The target is a DUF4878 domain-containing protein from Neisseria.

Target sequence: MRILSKSLSTLAVMMLVACSGHSPEDTAKDFTQKSYEGDAEAVIAMIHFPDQEKNKPGVEDMLNGKVKAAVSQQKAYADEYGGIDEISADPAVISGENNDAAQVEVHIRFKQGETKDDNVRLIKTDDGWKVRL

Starting nanobody, numbered sequentially along the chain: QVQLQESGGGLVQAGGSLRLSCAASGRSYFGNYMGWFRQAPGKEREFVTAISAFNDFANYADSVKGRFTISRDNAKNTAYLQMNSLKPEDTAVYYCAGSFLNDSYRISAFAYWGQGTQVTVSS

Predicted starting complex, target first:
């Protein structure tokens, strides 16, 4: 009886560790960094498109092509200002019935002084937090 | 470099309509949002509206909801702003703007800007 109670406590700890893996804040910062570094494959892997949009003929390829073009453009912008100096994120605003939606404000400074702010929307999936454009 | 070019501004009587266009010159624009900010004399530049290239969701400032409609023609890489029921308070320079892969309507999130087009609404 007492061993089963400790097993339930162990499961709760494991769930907390799984939830503390990649935070929505870390995902938002990684997405932002990879976008300005020109890593289109990494950026595409972080994006969640709803299944009904992906299942339309040719839509997935079109969306990936748009992301690749945007990432290339963002890299060119960042390079003009010397690359990223600093990225910071505010605490995520969590929402949704199962705490499975987040919004994260991200603050970017480039080495030559230009700044940008962004709000990154995220959804929790089986593979962790993903960006929702 | 991406450059955005507005057209369609002008003088119109209150209650009238105008349609603004924003097109990329030189290179195609690629980003999440294409939209408009405006700046009235003596005021800060403010968000008006933007539309996403990825889900076609549009967001509007409260002051223009129900009167303004944004649309996007991806084949022409052009955004349109239909402005109906214009008021003298809508008088401003309207700037087309383009964002990156971000989801923010703050001015600092927009990287590409047009030179502006004047909209004047007479009483």
């Amino acid at each position: 009886m007492r061993i089963l109670s400790k097993s339930l406590s162990t499961l709760a700890v494991m769930m907390l560790v799984a939830c503390s893996g990649h935070s929505p804040e870390d995902t938002a910062k990684d997405f932002t960094q990879k976008s300005y570094e020109g890593d289109a494959e990494a950026v595409i892997a972080m994006i969640h498109f709803p299944d009904q949009e992906k299942n339309k003929p040719g839509v997935e390829d079109m969306l990936n092509g748009k992301v690749k073009a945007a990432v290339s453009q963002q890299k060119a912008y960042a390079d003009e200002y010397g690359g990223i100096d600093e990225i910071s994120a505010d605490p995520a605003v969590i929402s949704g019935e199962n705490n499975d939606a987040a919004q994260v404000e991200v603050h970017i400074r480039f080495k030559q002084g230009e700044t940008k702010d962004d709000n990154v929307r995220l959804i929790k999936t089986d593979d962790g937090w993903k960006v929702r454009l | 470099q991406v450059q955005l070019q507005e057209s369609g501004g002008g003088l119109v009587q209150a209650g009238g309509s105008l349609r603004l266009s924003c097109a990329a010159s030189g290179r195609s624009y690629f980003g999440n949002y294409m939209g408009w900010f405006r700046q009235a004399p003596g005021k800060e530049r403010e968000f008006v509206t933007a539309i996403s290239a990825f889900n076609d969701f549009a967001n509007y400032a409260d002051s223009v909801k129900g009167r303004f409609t944004i649309s996007r023609d991806n084949a022409k890489n052009t955004a349109y702003l239909q402005m109906n029921s214009l008021k003298p308070e809508d008088t401003a320079v309207y700037y087309c703007a383009g964002s990156f892969l971000n989801d923010s309507y703050r001015i600092s999130a927009f990287a590409y800007w047009g030179q502006g087009t004047q909209v004047t609404v007479s009483s």

All structures and outcomes here come from computation, and no affinity was measured.

The first step changed F to W at position 54, in CDR2, and scored below the starting sequence. F54 had nestled among target F49, K66, V67 and L133. Tryptophan kept those neighbors and reached L63, but binder N55 lost its hydrogen bond to the target's L133 backbone. The larger ring may have nudged the loop out of place.

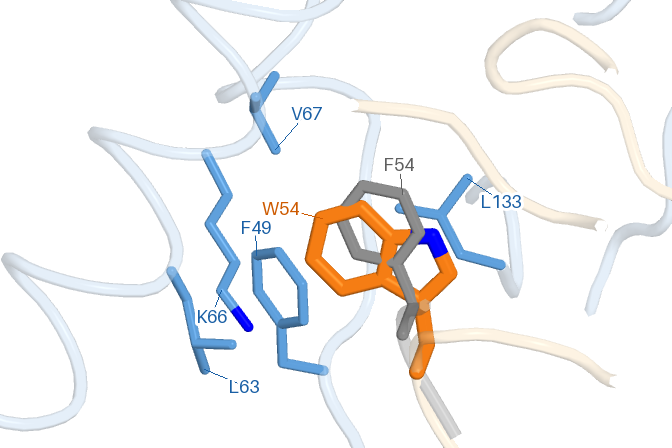
F to W at position 54, with the old side chain gray, the new one orange, and target F49, L63, K66, V67 and L133 blue. Dashes in these pictures mark polar contacts in a single prediction; the text counts only contacts that most of the models share.

Next came A to F at position 111, in CDR3, with a strongly negative predicted effect. Alanine had rested against target Y77, whereas the variant could not be placed reliably. There was probably too little room for a ring.

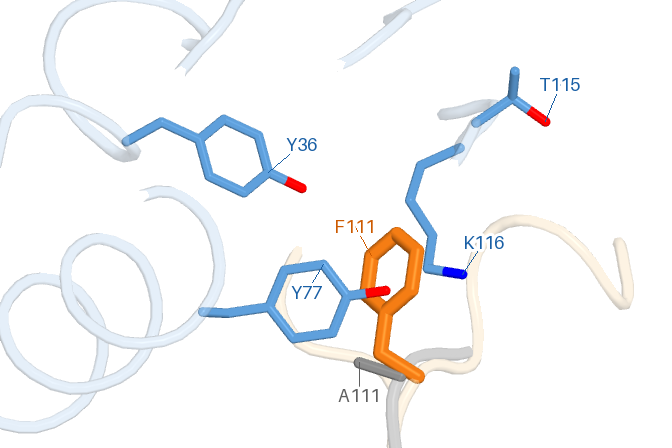
A to F at position 111, overlaid on the parent pose, near target Y36, Y77 and K116.

R to T at position 106, also in CDR3, scored far below the parent sequence. Arginine had formed a salt bridge with target E105, which a short, neutral threonine cannot make. With no dependable model of the complex, the cause remained uncertain.

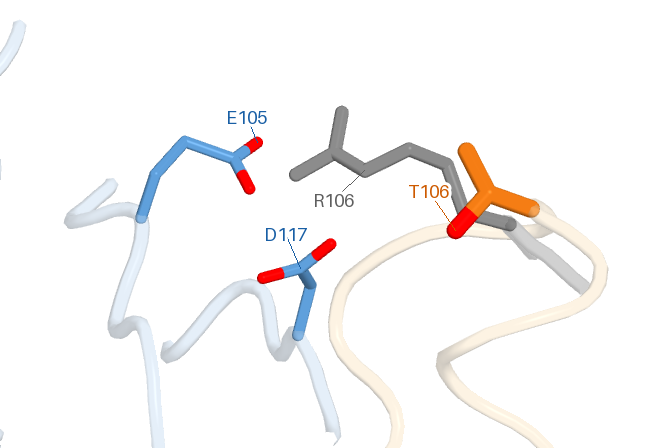
R to T at position 106, overlaid on the parent pose, near target E105 and D117.

The next step combined F to H at position 100, D to I at 103 and F to L at 110, and the predicted effect was strongly negative. F100 had lain against target Y36, Q74 and Y77, D103 had paired with the N119 backbone and the charge of R121, and F110 had only grazed K116. No convincing binding mode emerged, and no single edit could be blamed.

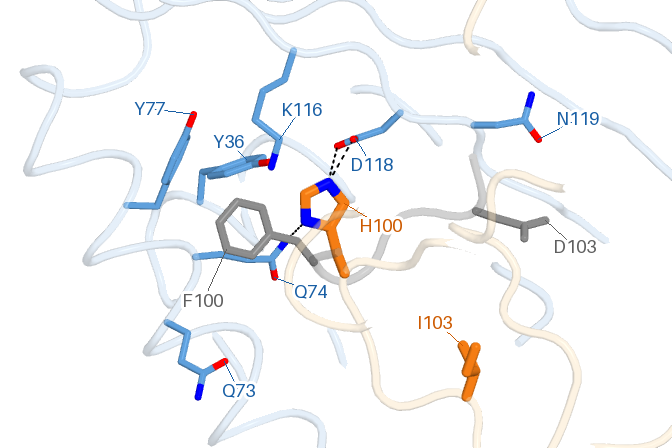
F to H at position 100 and D to I at 103, with target Y36, Q74, Y77 and N119.

D to N at position 103, R to V at 106 and A to N at 109 together scored above the parent sequence, and all were carried forward. The salt bridges to target R121 and E105 disappeared. Instead, N103 made a backbone hydrogen bond with R121 and lay against R132 and L133, while V106 leaned on target N119. Where alanine had merely brushed K116 and D117, N109 hydrogen-bonded to the N119 backbone. Neutral amides seemed to suit this target strand, although the edits shared the credit. Neither salt bridge was indispensable, so lost charge alone was an incomplete explanation for the earlier threonine result.

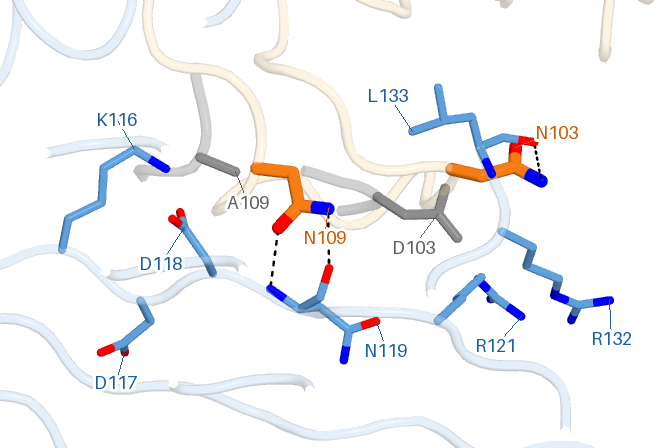
D to N at position 103 and A to N at 109, with target N119, R121, R132 and L133.

Pairing F to D at position 30, in CDR1, with S to Y at 108, in CDR3, had a large negative predicted effect. F30 had touched target A69 and made a backbone hydrogen bond with Q73, and S108 had bonded to K116 and D117. The variant found no trustworthy placement. A charge beside a nonpolar patch, or a bulky ring against the strand, could have been responsible.

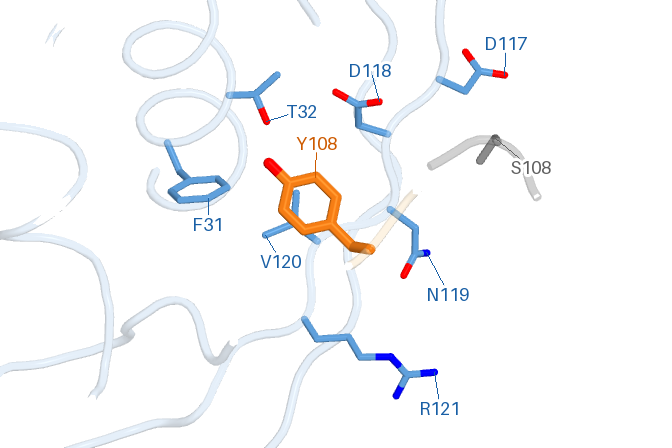
S to Y at position 108, overlaid on the parent pose, near target D117, D118 and N119.

F to L at position 100 had a positive predicted effect and joined the parent sequence. Leucine retained target Y36, Q74 and Y77 while giving up K116. Its binder neighbor L101 gained a backbone hydrogen bond with Q74, though it lost touch with V67. A smaller hydrophobic side chain may have let CDR3 settle better against the helices.

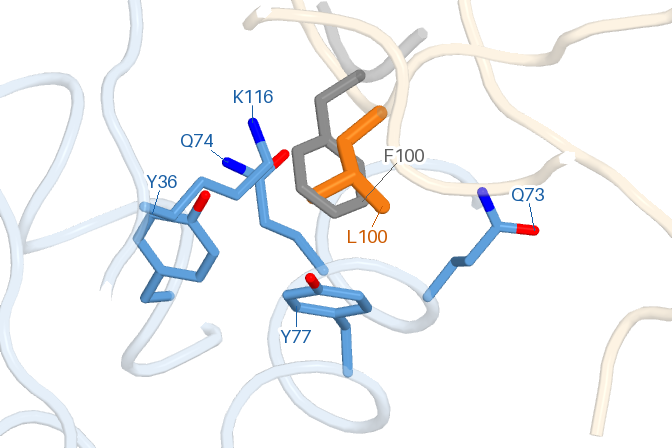
F to L at position 100, among target Y36, Q74, Y77 and K116.

With F to S at position 30 and L to P at 100, the design scored far below the parent sequence. The modelled complex was too uncertain to show what became of their contacts around target A69 and Y77. Serine removes a hydrophobic ring and proline constrains the backbone, so either might have hurt.

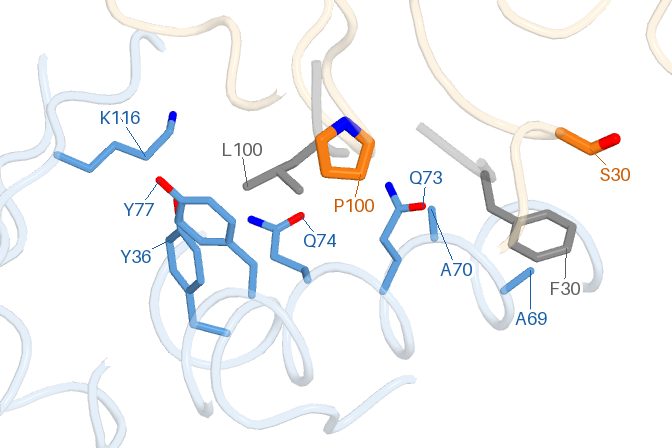
F to S at position 30 and L to P at 100, overlaid on the parent pose, near target Y36, A69, Q73 and Y77.

The following step made N to D at position 55 and F to Y at 57, both in CDR2, along with S to T at 108. The predicted effect was sharply negative. Position 55 stayed at the fringe near target L133, and 57 made no consistent contact before or after. T108 kept the backbone bond to K116 but no longer rested on D117, and binder S104 lost its hydrogen bond to N119. These modest changes did not explain so large a drop.

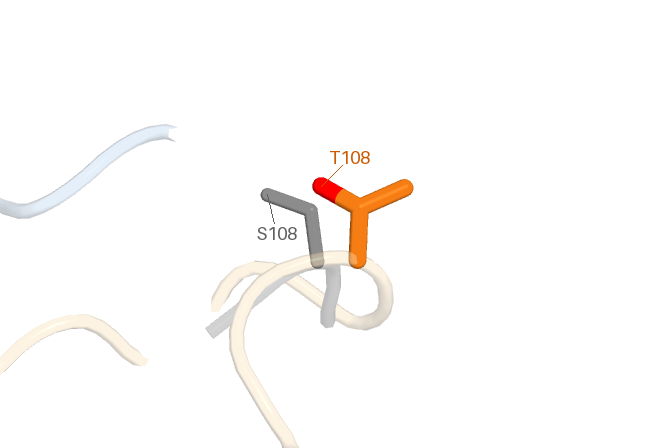
S to T at position 108, with the old binder overlaid on the new pose and no target residue near enough to draw.

R to L at position 27, in CDR1, plus A to W at 111 scored far below the parent sequence. Leucine lost the arginine's faint contact with target Q73 and A76. Tryptophan spread from Y77 to Y36, Q74 and K116, but the nanobody shifted: L100 left target Y36, and A53 lost its backbone bond to K66. As with phenylalanine, bulk at 111 was a likely culprit, though here it was not isolated.

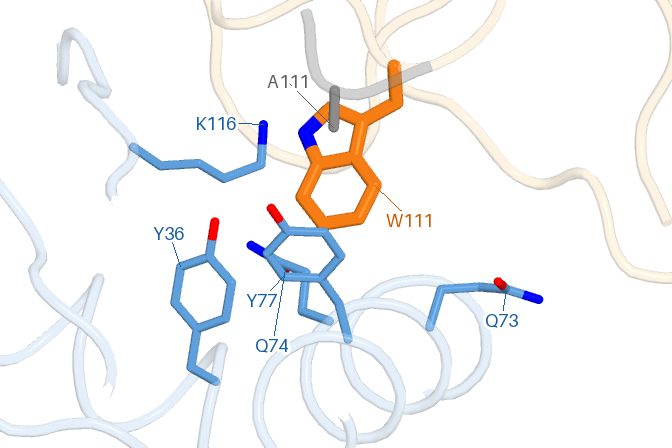
A to W at position 111, with target Y36, Q74, Y77 and K116.

For V to K at position 106, the predicted effect was negative. Lysine restored a salt bridge to target E105 but abandoned the valine's contact with N119, and binder S104 came away from R121. An exposed ion pair was apparently worth less in this loop than a close fit along the strand.

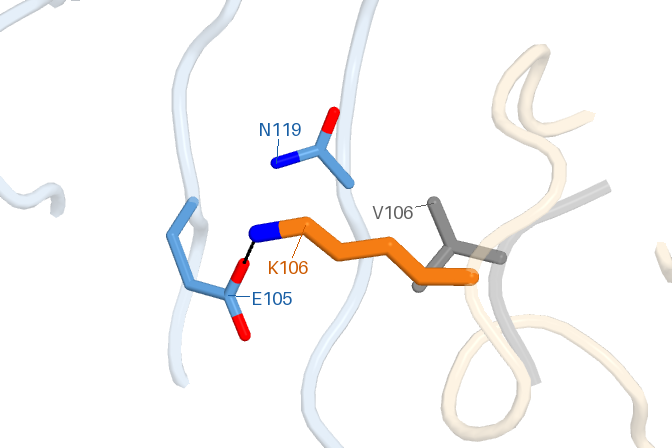
V to K at position 106, with target E105 and N119.

Tried alone, S to T at position 108 scored below the parent sequence. Threonine preserved the contacts with target K116 and D117 and even added a hydrogen bond to the D117 backbone, so the contacts did not account for the result. The drop was milder than when 55 and 57 also changed, suggesting that one or both of those edits had added to that loss.

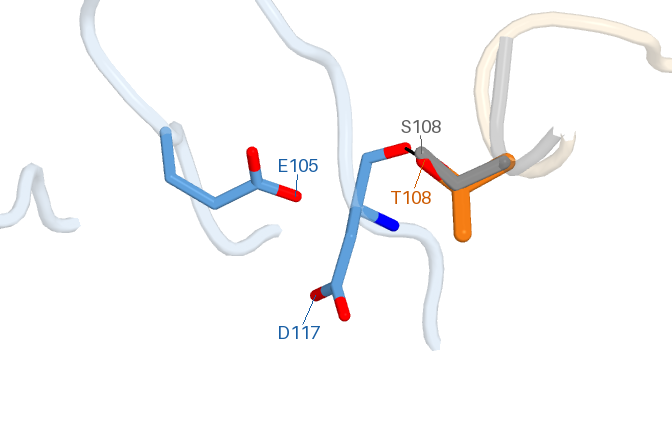
S to T at position 108, near target E105 and D117.

S to G at position 104 with F to Y at 110 had a positive predicted effect, and both edits were kept. Glycine surrendered the serine's contacts with target N119 and R121, and neither aromatic at 110 touched the target consistently. Around them, binder N102 and N103 gained hydrogen bonds to the N119 backbone, N103 released the R121 and R132 backbones, and L101 regained V67. Glycine's flexibility may have allowed this rearrangement, but the two edits were never separated.

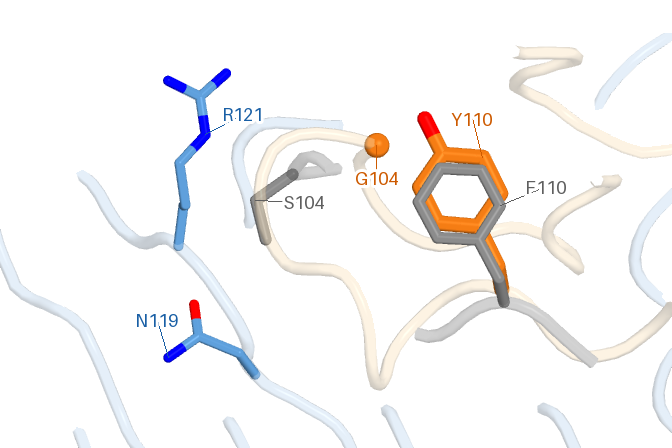
S to G at position 104 and F to Y at 110, with target N119 and R121.

N to S at position 109 scored far below the parent sequence. Serine still bonded to the target's N119 backbone and added a bond to D118, but it no longer lay against N119. Binder N102 also lost its bond there, and L101 and N103 left V67 and L133, respectively. The longer asparagine seemed to brace the whole loop.

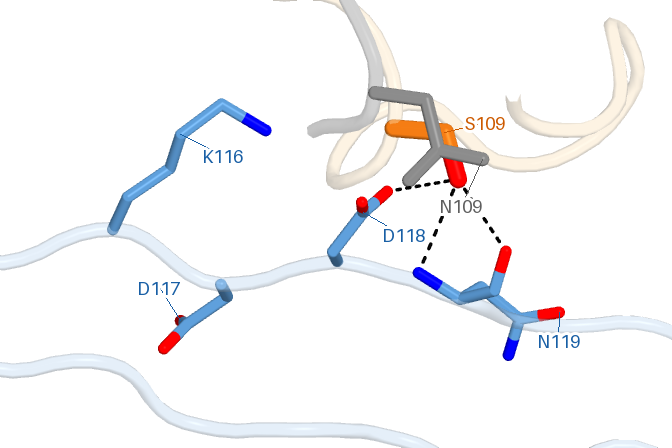
N to S at position 109, beside target K116, D117, D118 and N119.

Another step brought F to Y at position 30, L to N at 100 and L to G at 101, for a heavily negative predicted effect. Y30 touched target Q73 but lost K66, A69 and A70. N100 offered only a backbone bond to Q74, and glycine vacated the site L101 had filled among F31, V67, A70 and L133. The nanobody moved, plausibly because so much hydrophobic contact went at once.

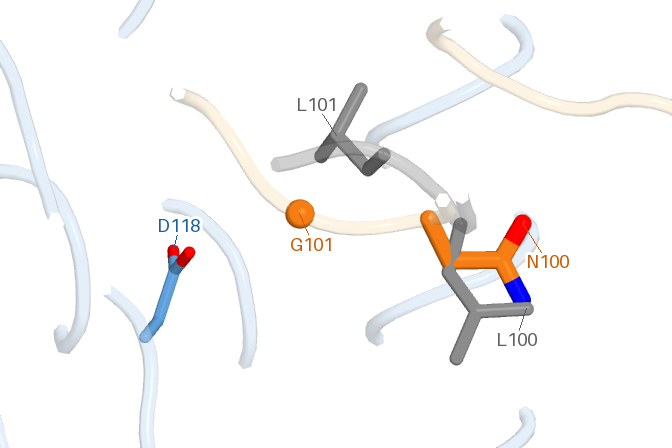
L to N at position 100 and L to G at 101, with the old binder overlaid on the new pose, near target D118.

L to W at position 100 scored far below the parent sequence. Leucine had fitted among target Y36, Q73, Q74 and Y77, while tryptophan yielded no reliable complex. Since leucine had also outscored phenylalanine, space here appeared limited.

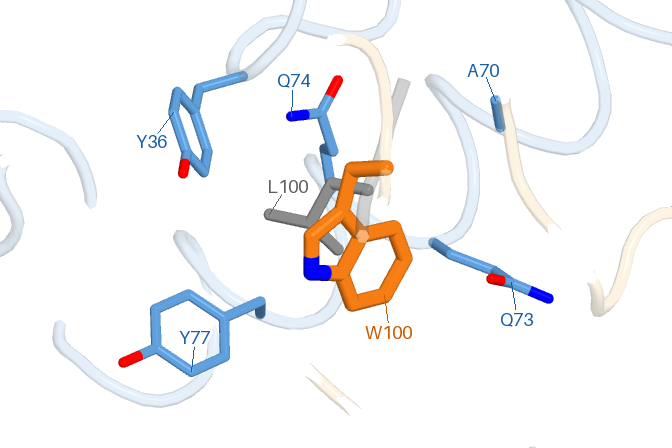
L to W at position 100, among target Y36, Q73, Q74 and Y77.

The best design carried L100, N103, G104, V106, N109 and Y110. It scored far above the start, with a confidently predicted interface.

Final sequence: QVQLQESGGGLVQAGGSLRLSCAASGRSYFGNYMGWFRQAPGKEREFVTAISAFNDFANYADSVKGRFTISRDNAKNTAYLQMNSLKPEDTAVYYCAGSLLNNGYVISNYAYWGQGTQVTVSS

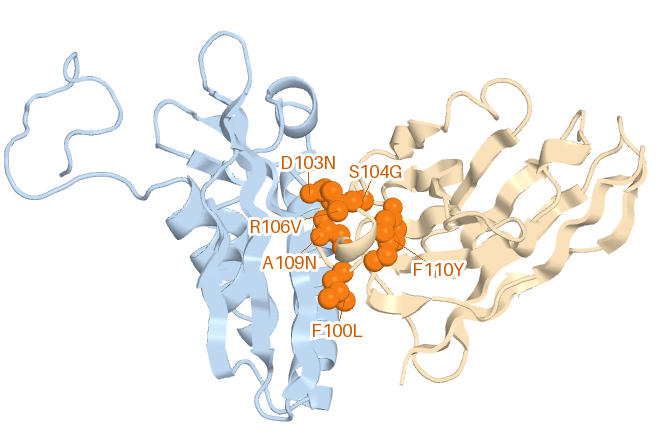
The final complex, with the target pale blue, the binder pale orange and the changed side chains as orange spheres.

The predictions favored hydrophobic side chains of the right size against the target's helices: binder F54 by F49 and V67, L100 by Y36 and Y77, and a small A111 at Y77. Binder F30 and L101 also carried this face, though neither was edited alone. Along the target's strand from K116 to R121, the favored design used neutral hydrogen-bonding residues at 102, 103, 108 and 109, with V106 against N119 and glycine at 104. The predictions argued against large rings at 100 and 111, tryptophan at 54, threonine at 108, serine at 109, and trading V106 for a lysine salt bridge.